Engineer: The target is a helix-turn-helix transcriptional regulator from Acinetobacter, possibly just one domain of it: MTYKDEFFPLEGTLFLEKCAALIKEERLSRKLRQQDICEMVNISLSTFKRLEQASPKVELGSFIKVLWYLNILDDISKVLPTPNKDIDSQRVRLKKISWEDF

The starting nanobody, numbered sequentially along the chain, is: QVQLQESGGGLVQAGGSLRLSCAASGRTSRIIAMGWFRQAPGKEREFVATVFTISGKTVYADFVKGRFTLSRDNAKNMVYLQMNSLKPEDTAVYYCGALDPRSRSTPLEEYDYWGQGTQVTVSS

The predicted pose of the binder on its target:
Amino acid sequence: MTYKDEFFPLEGTLFLEKCAALIKEERLSRKLRQQDICEMVNISLSTFKRLEQASPKVELGSFIKVLWYLNILDDISKVLPTPNKDIDSQRVRLKKISWEDF
Amino acid sequence: QVQLQESGGGLVQAGGSLRLSCAASGRTSRIIAMGWFRQAPGKEREFVATVFTISGKTVYADFVKGRFTLSRDNAKNMVYLQMNSLKPEDTAVYYCGALDPRSRSTPLEEYDYWGQGTQVTVSS
């Protein structure tokens, strides 16, 4: 075990595992090679292989294009909540520390 | 359906070692993580360790402190828990579990499929 590994949340790992399984299942059900999808969405084979290996290091645009091509993206989009919180400020600033606070 | 069968439990003296095994059979494509929970008498079931099927990443409970090692044999659909430096407080029934891709739970909280459990008893 080395400390060099970046933090990655458990729920993120689980999400990528589910996405990888779903991507492979959908590709095989359509009888597509990995290369076939790579050609359709203009990504490298190595990038696609990382997607099916649940890698957290795939560029986001490549991930989205594959989800889109396989009709998975729409299913994900449907479950995202609509923003509806009342927000008092459009920006958050660091608090100033004053001598009265000490 | 996914069936899980544990083996390797038993009685061991403190400081000793045991290796638990869990064999998965049935629809193993419905397994996204496998791991172990344990339950001592009068206590709630607690997480021990898990391994994710595709990435191979492992997660351990804090009490493990490097004493246990979880490994997986993909060809045999087996997971193994090597338990070293055992303490009397490790005494419990150890349950193998597997998480289904459709689960809303994490493998630290709950599994969808469970084995029947194997008793580990550590004497002082």
């Amino acid at each position: 075990m080395t400390y060099k590994d970046e933090f990655f949340p458990l729920e993120g790992t689980l999400f990528l595992e589910k996405c990888a399984a779903l991507i492979k299942e959908e590709r095989l059900s359509r009888k597509l090679r990995q290369q076939d999808i790579c050609e359709m969405v203009n990504i490298s084979l190595s990038t696609f292989k990382r997607l099916e290996q649940a890698s957290p290091k795939v560029e986001l645009g490549s991930f989205i294009k594959v989800l889109w091509y396989l009709n998975i993206l729409d299913d994900i989009s449907k479950v995202l909540p609509t923003p509806n919180k009342d927000i008092d400020s459009q920006r958050v600033r660091l608090k100033k520390i004053s001598w009265e606070d000490f | 359906q996914v069936q899980l069968q544990e083996s390797g439990g038993g009685l061991v003296q403190a400081g000793g070692s045991l290796r638990l095994s869990c064999a998965a059979s049935g629809r193993t494509s419905r397994i996204i993580a496998m791991g172990w929970f344990r339950q001592a008498p009068g206590k709630e079931r607690e997480f021990v360790a898990t391994v994710f099927t595709i990435s191979g990443k492992t997660v351990y409970a804090d009490f493990v402190k490097g004493r246990f090692t979880l490994s997986r044999d993909n060809a045999k659909n087996m997971v193994y828990l090597q338990m070293n430096s055992l303490k009397p407080e490790d005494t419990a029934v150890y349950y193998c579990g597997a998480l289904d891709p459709r689960s809303r739970s994490t493998p630290l909280e709950e599994y969808d499929y469970w084995g029947q459990g194997t008793q580990v008893t550590v004497s002082s």

Analyst: All structures and binding outcomes here are computed, not measured.

Engineer: Which way does affinity move with Ile32→Phe in the nanobody's CDR1?

Analyst: Sharply downward, in the prediction. Ile32 rests against the target's helical Glu17 and Lys18, whereas the Phe variant cannot be docked with confidence. The ring may be too bulky there, so Ile stays.

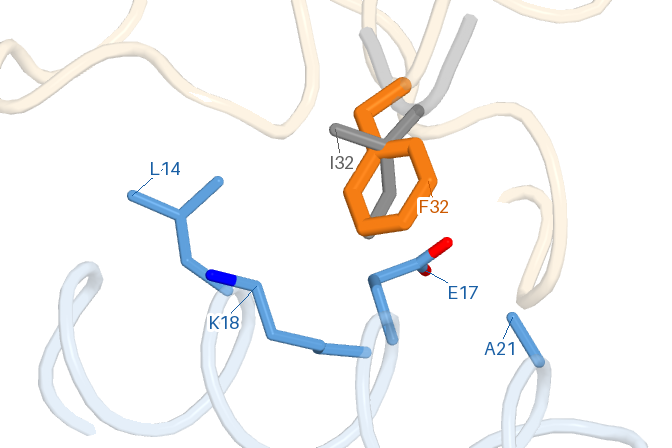
Ile32→Phe near target Leu14, Glu17, Lys18 and Ala21, with the old side chain gray, the new one orange and target residues blue. These views use one predicted model apiece and draw its polar contacts as dashes; only those that persist from model to model count as bonds in the text.

Engineer: Does Thr53→Lys in CDR2 weaken binding?

Analyst: No, predicted binding is about the same. Either side chain only grazes target Glu17, and the added positive charge finds no salt bridge. Thr53 remains.

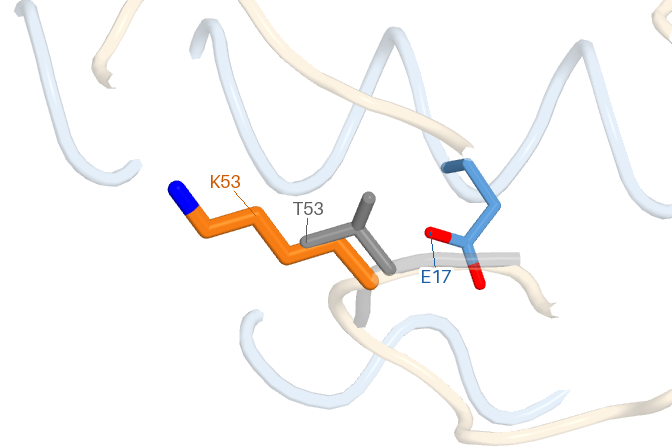
Thr53→Lys beside target Glu17.

Engineer: If Phe52→Tyr in CDR2 were the only change, would binding stay the same?

Analyst: No, it is predicted to fall steeply. Phe52 lies across Leu10, Thr13, Leu14 and Glu17 on a target helix, while Tyr yields no trustworthy complex. This partly hydrophobic patch probably cannot accommodate the extra hydroxyl, and Phe is kept.

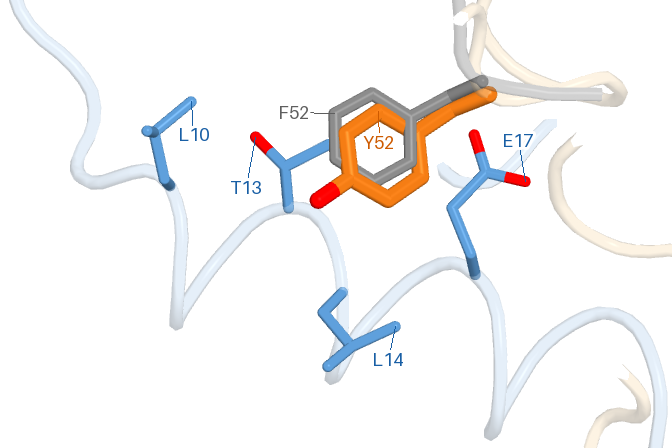
Phe52→Tyr with target Leu10, Thr13, Leu14 and Glu17.

Engineer: How does Lys57→Arg in CDR2 alter recognition of the target?

Analyst: Predicted recognition improves. Lys merely leans on target Thr13. Arg keeps that contact and hydrogen-bonds to both Thr13 and the backbone of Phe8 in a target loop, plausibly because its guanidinium offers donors in several directions. In CDR3, Pro101 gains a backbone hydrogen bond to target Lys18, and Pro107 meets target Leu14. This becomes the best design so far.

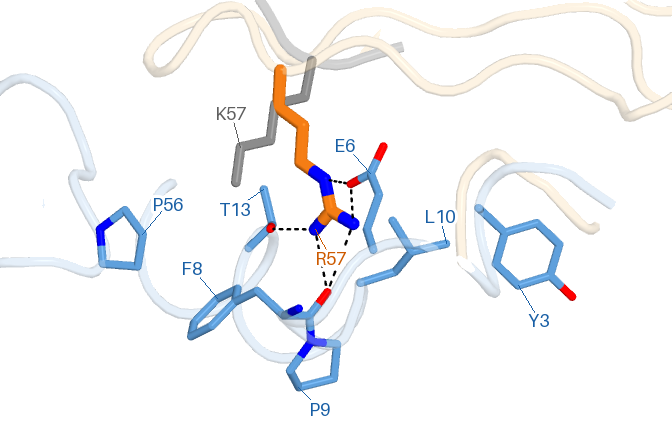
Lys57→Arg among target residues including Phe8, Leu10 and Thr13.

Engineer: Where does Ile54→His in CDR2 take the affinity?

Analyst: Upward, by prediction. Like Ile, His makes a backbone hydrogen bond to target Glu17 and nestles against Glu17, Ala20, Ala21 and Gln53. Contact with target Ala54 disappears, as does Pro107's with target Leu14, so the contacts don't explain the gain. A polar ring may simply suit the neighbouring carboxylate. His54 joins Arg57 in the best design so far.

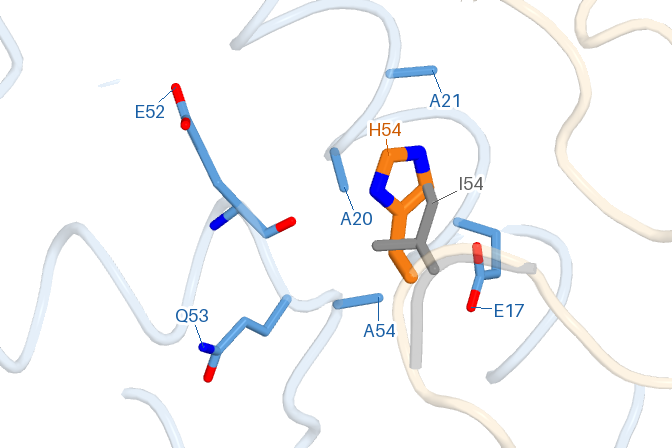
Ile54→His near target Glu17, Ala20, Ala21, Gln53 and Ala54.

Engineer: Does Pro107→Glu in CDR3 weaken binding?

Analyst: Yes, the model says it does. Neither residue holds a lasting contact with the target here, so the cause is unclear. Proline's rigidity may help shape the loop, and it stays.

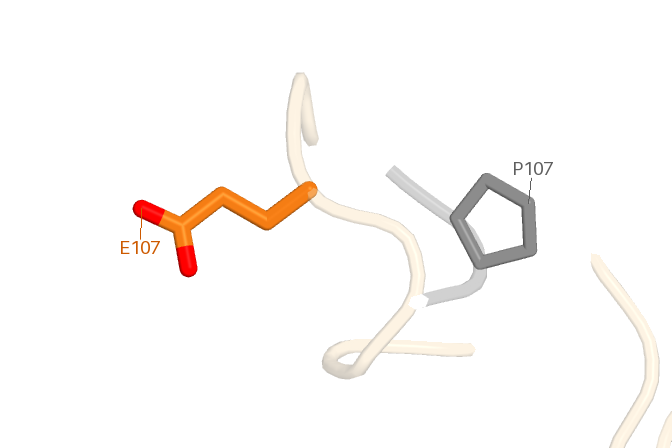
Pro107→Glu, with the old binder laid onto the new pose and no target residue close enough to draw.

Engineer: With Pro101→Leu in CDR3 as the only difference, would binding hold steady?

Analyst: No, it is expected to increase. Pro only skims target Lys18 and Ala21, while Leu settles against Ala21. The longer hydrophobic side chain probably covers that small methyl group better. Leu101 is carried forward in the best design so far.

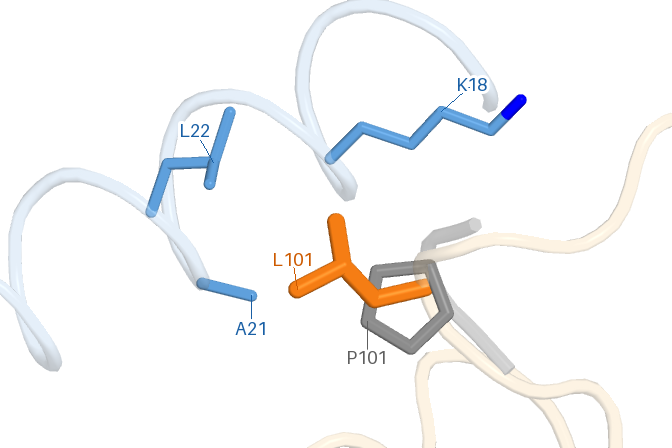
Pro101→Leu near target Lys18, Ala21 and Leu22.

Engineer: What does Arg57→Leu do to recognition?

Analyst: It worsens in the model. Arg hydrogen-bonds to target Thr13 and the Phe8 backbone and lies against Leu10 and Thr13. Leu's side chain cannot form such bonds and only brushes target Tyr3 and Thr13. The nanobody's Thr106 and Pro107 gain contacts, but Leu101 leaves target Ala21, and Arg30 in CDR1 loses its salt bridge to target Glu25. Arg57 is retained.

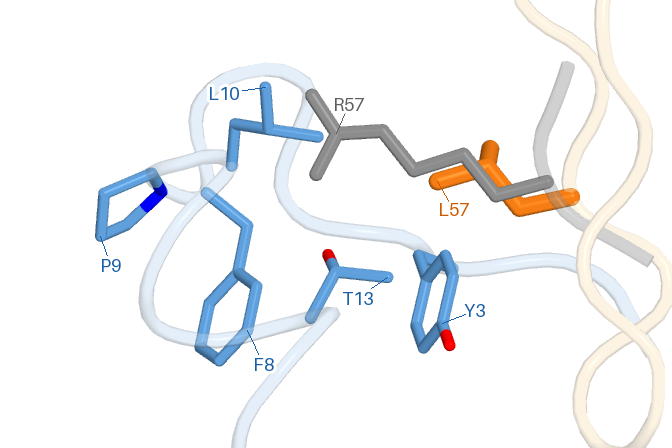
Arg57→Leu with target Tyr3, Phe8, Leu10 and Thr13.

Engineer: Which direction does affinity go with Phe52→Val?

Analyst: Far downward, as computed. Val still touches target Thr13 and Glu17 but seems too short to reach Leu10 and Leu14. The nanobody's Ser55 also loses hydrogen bonds to target Glu17 and Gln53, and His54 slips off target Ala20. New polar links from Arg27 and Ser29 in CDR1 to target Glu25 don't compensate, so Phe stays.

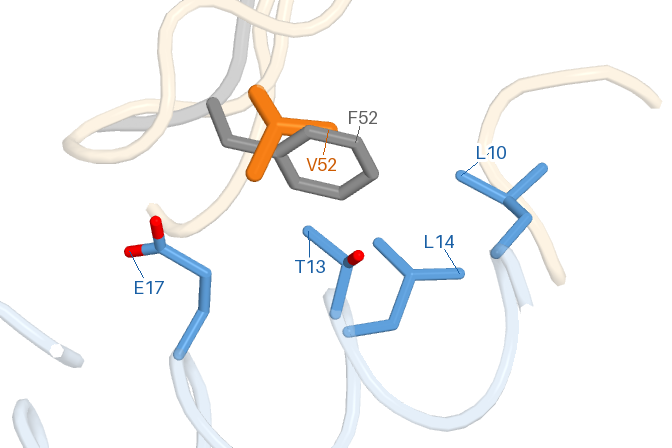
Phe52→Val with target Leu10, Thr13, Leu14 and Glu17.

Engineer: Is binding weaker with Arg27→Thr in CDR1?

Analyst: No, predicted binding looks unaffected. In the best design so far, Arg27 has no persistent partner on the target, and Thr finds none either. The charge seems dispensable, but the mutation is not adopted.

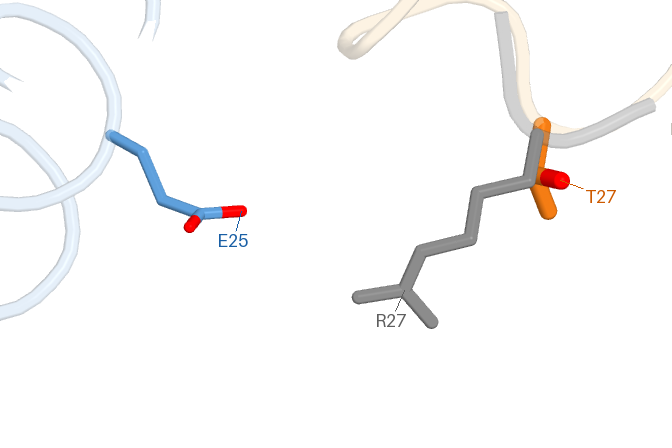
Arg27→Thr with target Glu25.

Engineer: If only Ser103→Val in CDR3 differed, would binding be unchanged?

Analyst: No, a large decrease is predicted. Ser103 hydrogen-bonds through its backbone to target Lys18, while Val loses its hold on the target, and Arg57 parts from target Leu10. Since the lost bond involves the backbone, the branched side chain probably acts by shifting the loop. Ser remains.

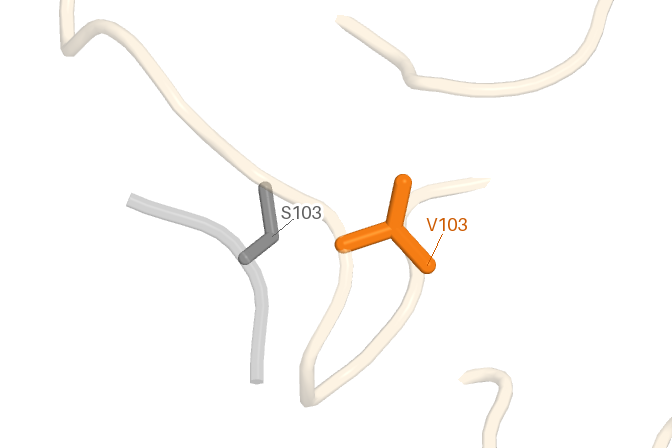
Ser103→Val, with no target residue near enough to draw.

Engineer: And how does Ser103→Leu affect recognition?

Analyst: Modelled recognition is much worse. The backbone bond to target Lys18 again vanishes with nothing in its place, and Arg30's salt bridge to target Glu25 goes too. Together with Val, this suggests the loop needs something small or polar here, so Ser is kept.

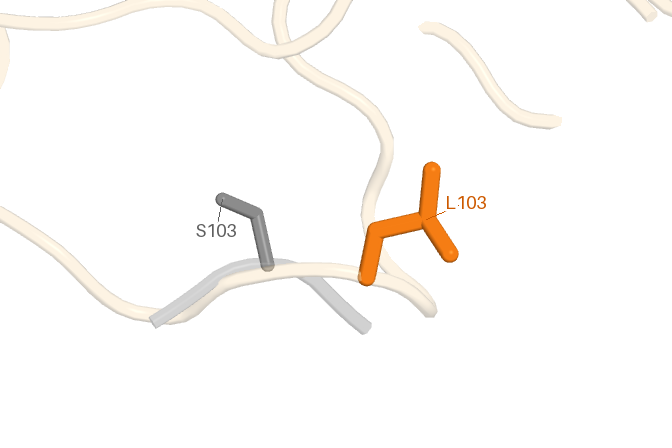
Ser103→Leu, with no target residue near enough to draw.

Engineer: How does affinity move with Phe52→Leu?

Analyst: Downward in the prediction, though less than with Val. Leu keeps target Thr13, Leu14 and Glu17 but misses Leu10. Val59 in the nanobody picks up that leucine, and Thr106 and Pro107 meet target Leu14, yet Ser55 loses its backbone bond to target Gln53. Phe stays, apparently spanning the patch best without Tyr's hydroxyl.

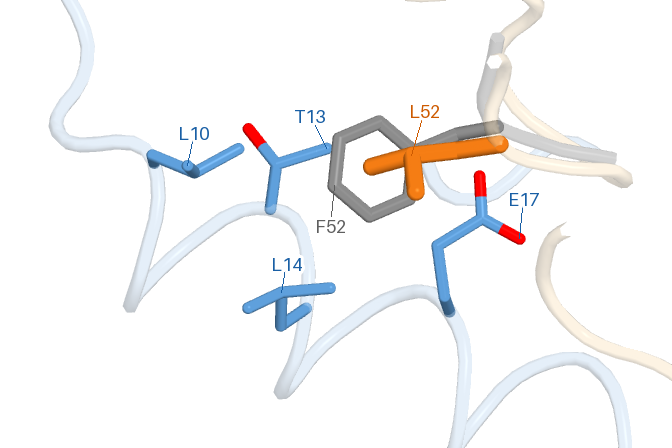
Phe52→Leu with target Leu10, Thr13, Leu14 and Glu17.

Engineer: Does Leu99→Ile in CDR3 weaken binding?

Analyst: Yes, according to the prediction. Leu99 only grazes target Leu14, and Ile loses even that. The Leu101 contact with target Ala21 and the Arg30 bridge to target Glu25 also disappear. Branching nearer the backbone may disturb the loop's seating, and Leu is retained.

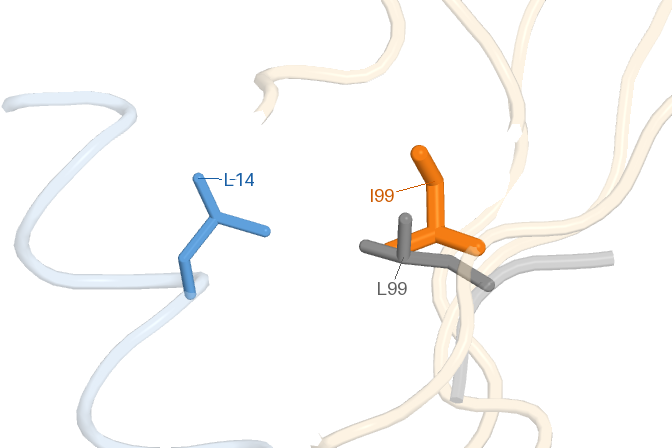
Leu99→Ile near target Leu14.

Engineer: Would binding remain the same with just Thr106→Ser in CDR3?

Analyst: Yes, it is expected to stay about level. Thr lightly touches target Leu14, and Ser skims Leu10 and Leu14, so the methyl group seems to add little. The best design so far keeps Thr.

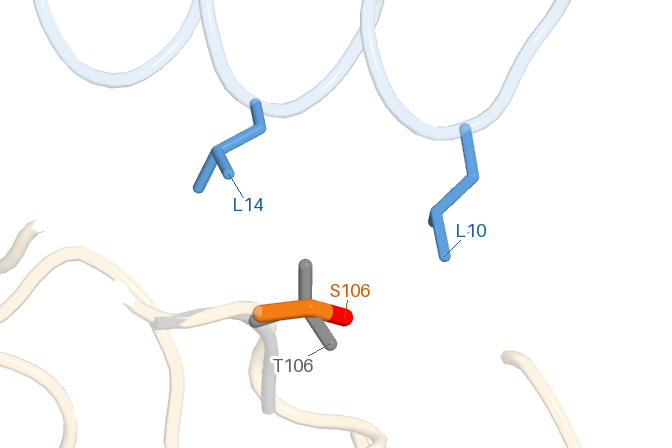
Thr106→Ser near target Leu10 and Leu14.

Engineer: How does His54→Ile, restoring the starting residue, alter recognition?

Analyst: Predicted recognition deteriorates greatly. With Leu101 present, His54 is modelled bonding to target Glu17 through its side chain as well as its backbone. Ile keeps the backbone bond and regains target Ala54, but cannot make the side-chain bond. Arg30, Ser55 and Arg57 also lose their respective links to target Glu25, Gln53 and Leu10. This supports a polar role for His, which stays.

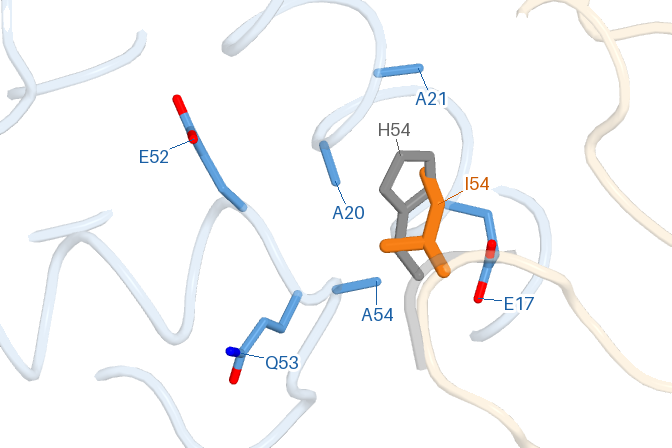
His54→Ile near target Glu17, Ala20, Ala21, Gln53 and Ala54.

Engineer: Which design comes out best overall?

Analyst: The one carrying Ile54→His/Lys57→Arg/Pro101→Leu, which has a confidently modelled interface and is predicted to bind far better than the start: QVQLQESGGGLVQAGGSLRLSCAASGRTSRIIAMGWFRQAPGKEREFVATVFTHSGRTVYADFVKGRFTLSRDNAKNMVYLQMNSLKPEDTAVYYCGALDLRSRSTPLEEYDYWGQGTQVTVSS

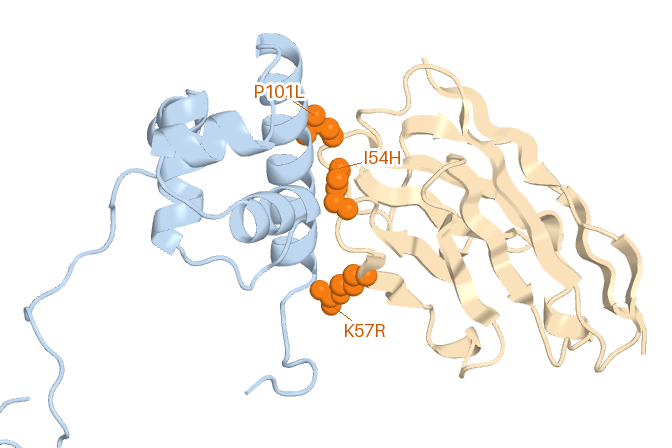
The whole final complex, with the target pale blue, the binder pale orange and side chains that differ from the start as orange spheres.

Engineer: What does this target want from a binder?

Analyst: The predictions favor hydrophobic cover along the target's helical surface from Leu10 to Ala21, with polar anchors around it. Phe52 spans target Leu10, Thr13, Leu14 and Glu17, flanked by aliphatic side chains: Ile32 against Glu17 and Lys18, Leu101 against Ala21, and Leu108 against Leu10.

For anchors, they favor His54 and Ser55 hydrogen-bonding to target Glu17, Arg57 reaching target Thr13 and the Phe8 backbone, and Ser103 with its backbone bonded to target Lys18. Arg30 adds a salt bridge to target Glu25, though neither it, Ser55 nor Leu108 is tested by mutation.

The nanobody tolerates the substitutions tried at 27, 53 and 106 without gaining from them. The predictions argue against Phe at 32, a hydroxylated ring or smaller aliphatic side chain at 52, and hydrophobic replacements at 54, 57 or 103. They also disfavor Ile at 99 and Glu at 107, positions that hardly meet the target but may help hold CDR3 in shape.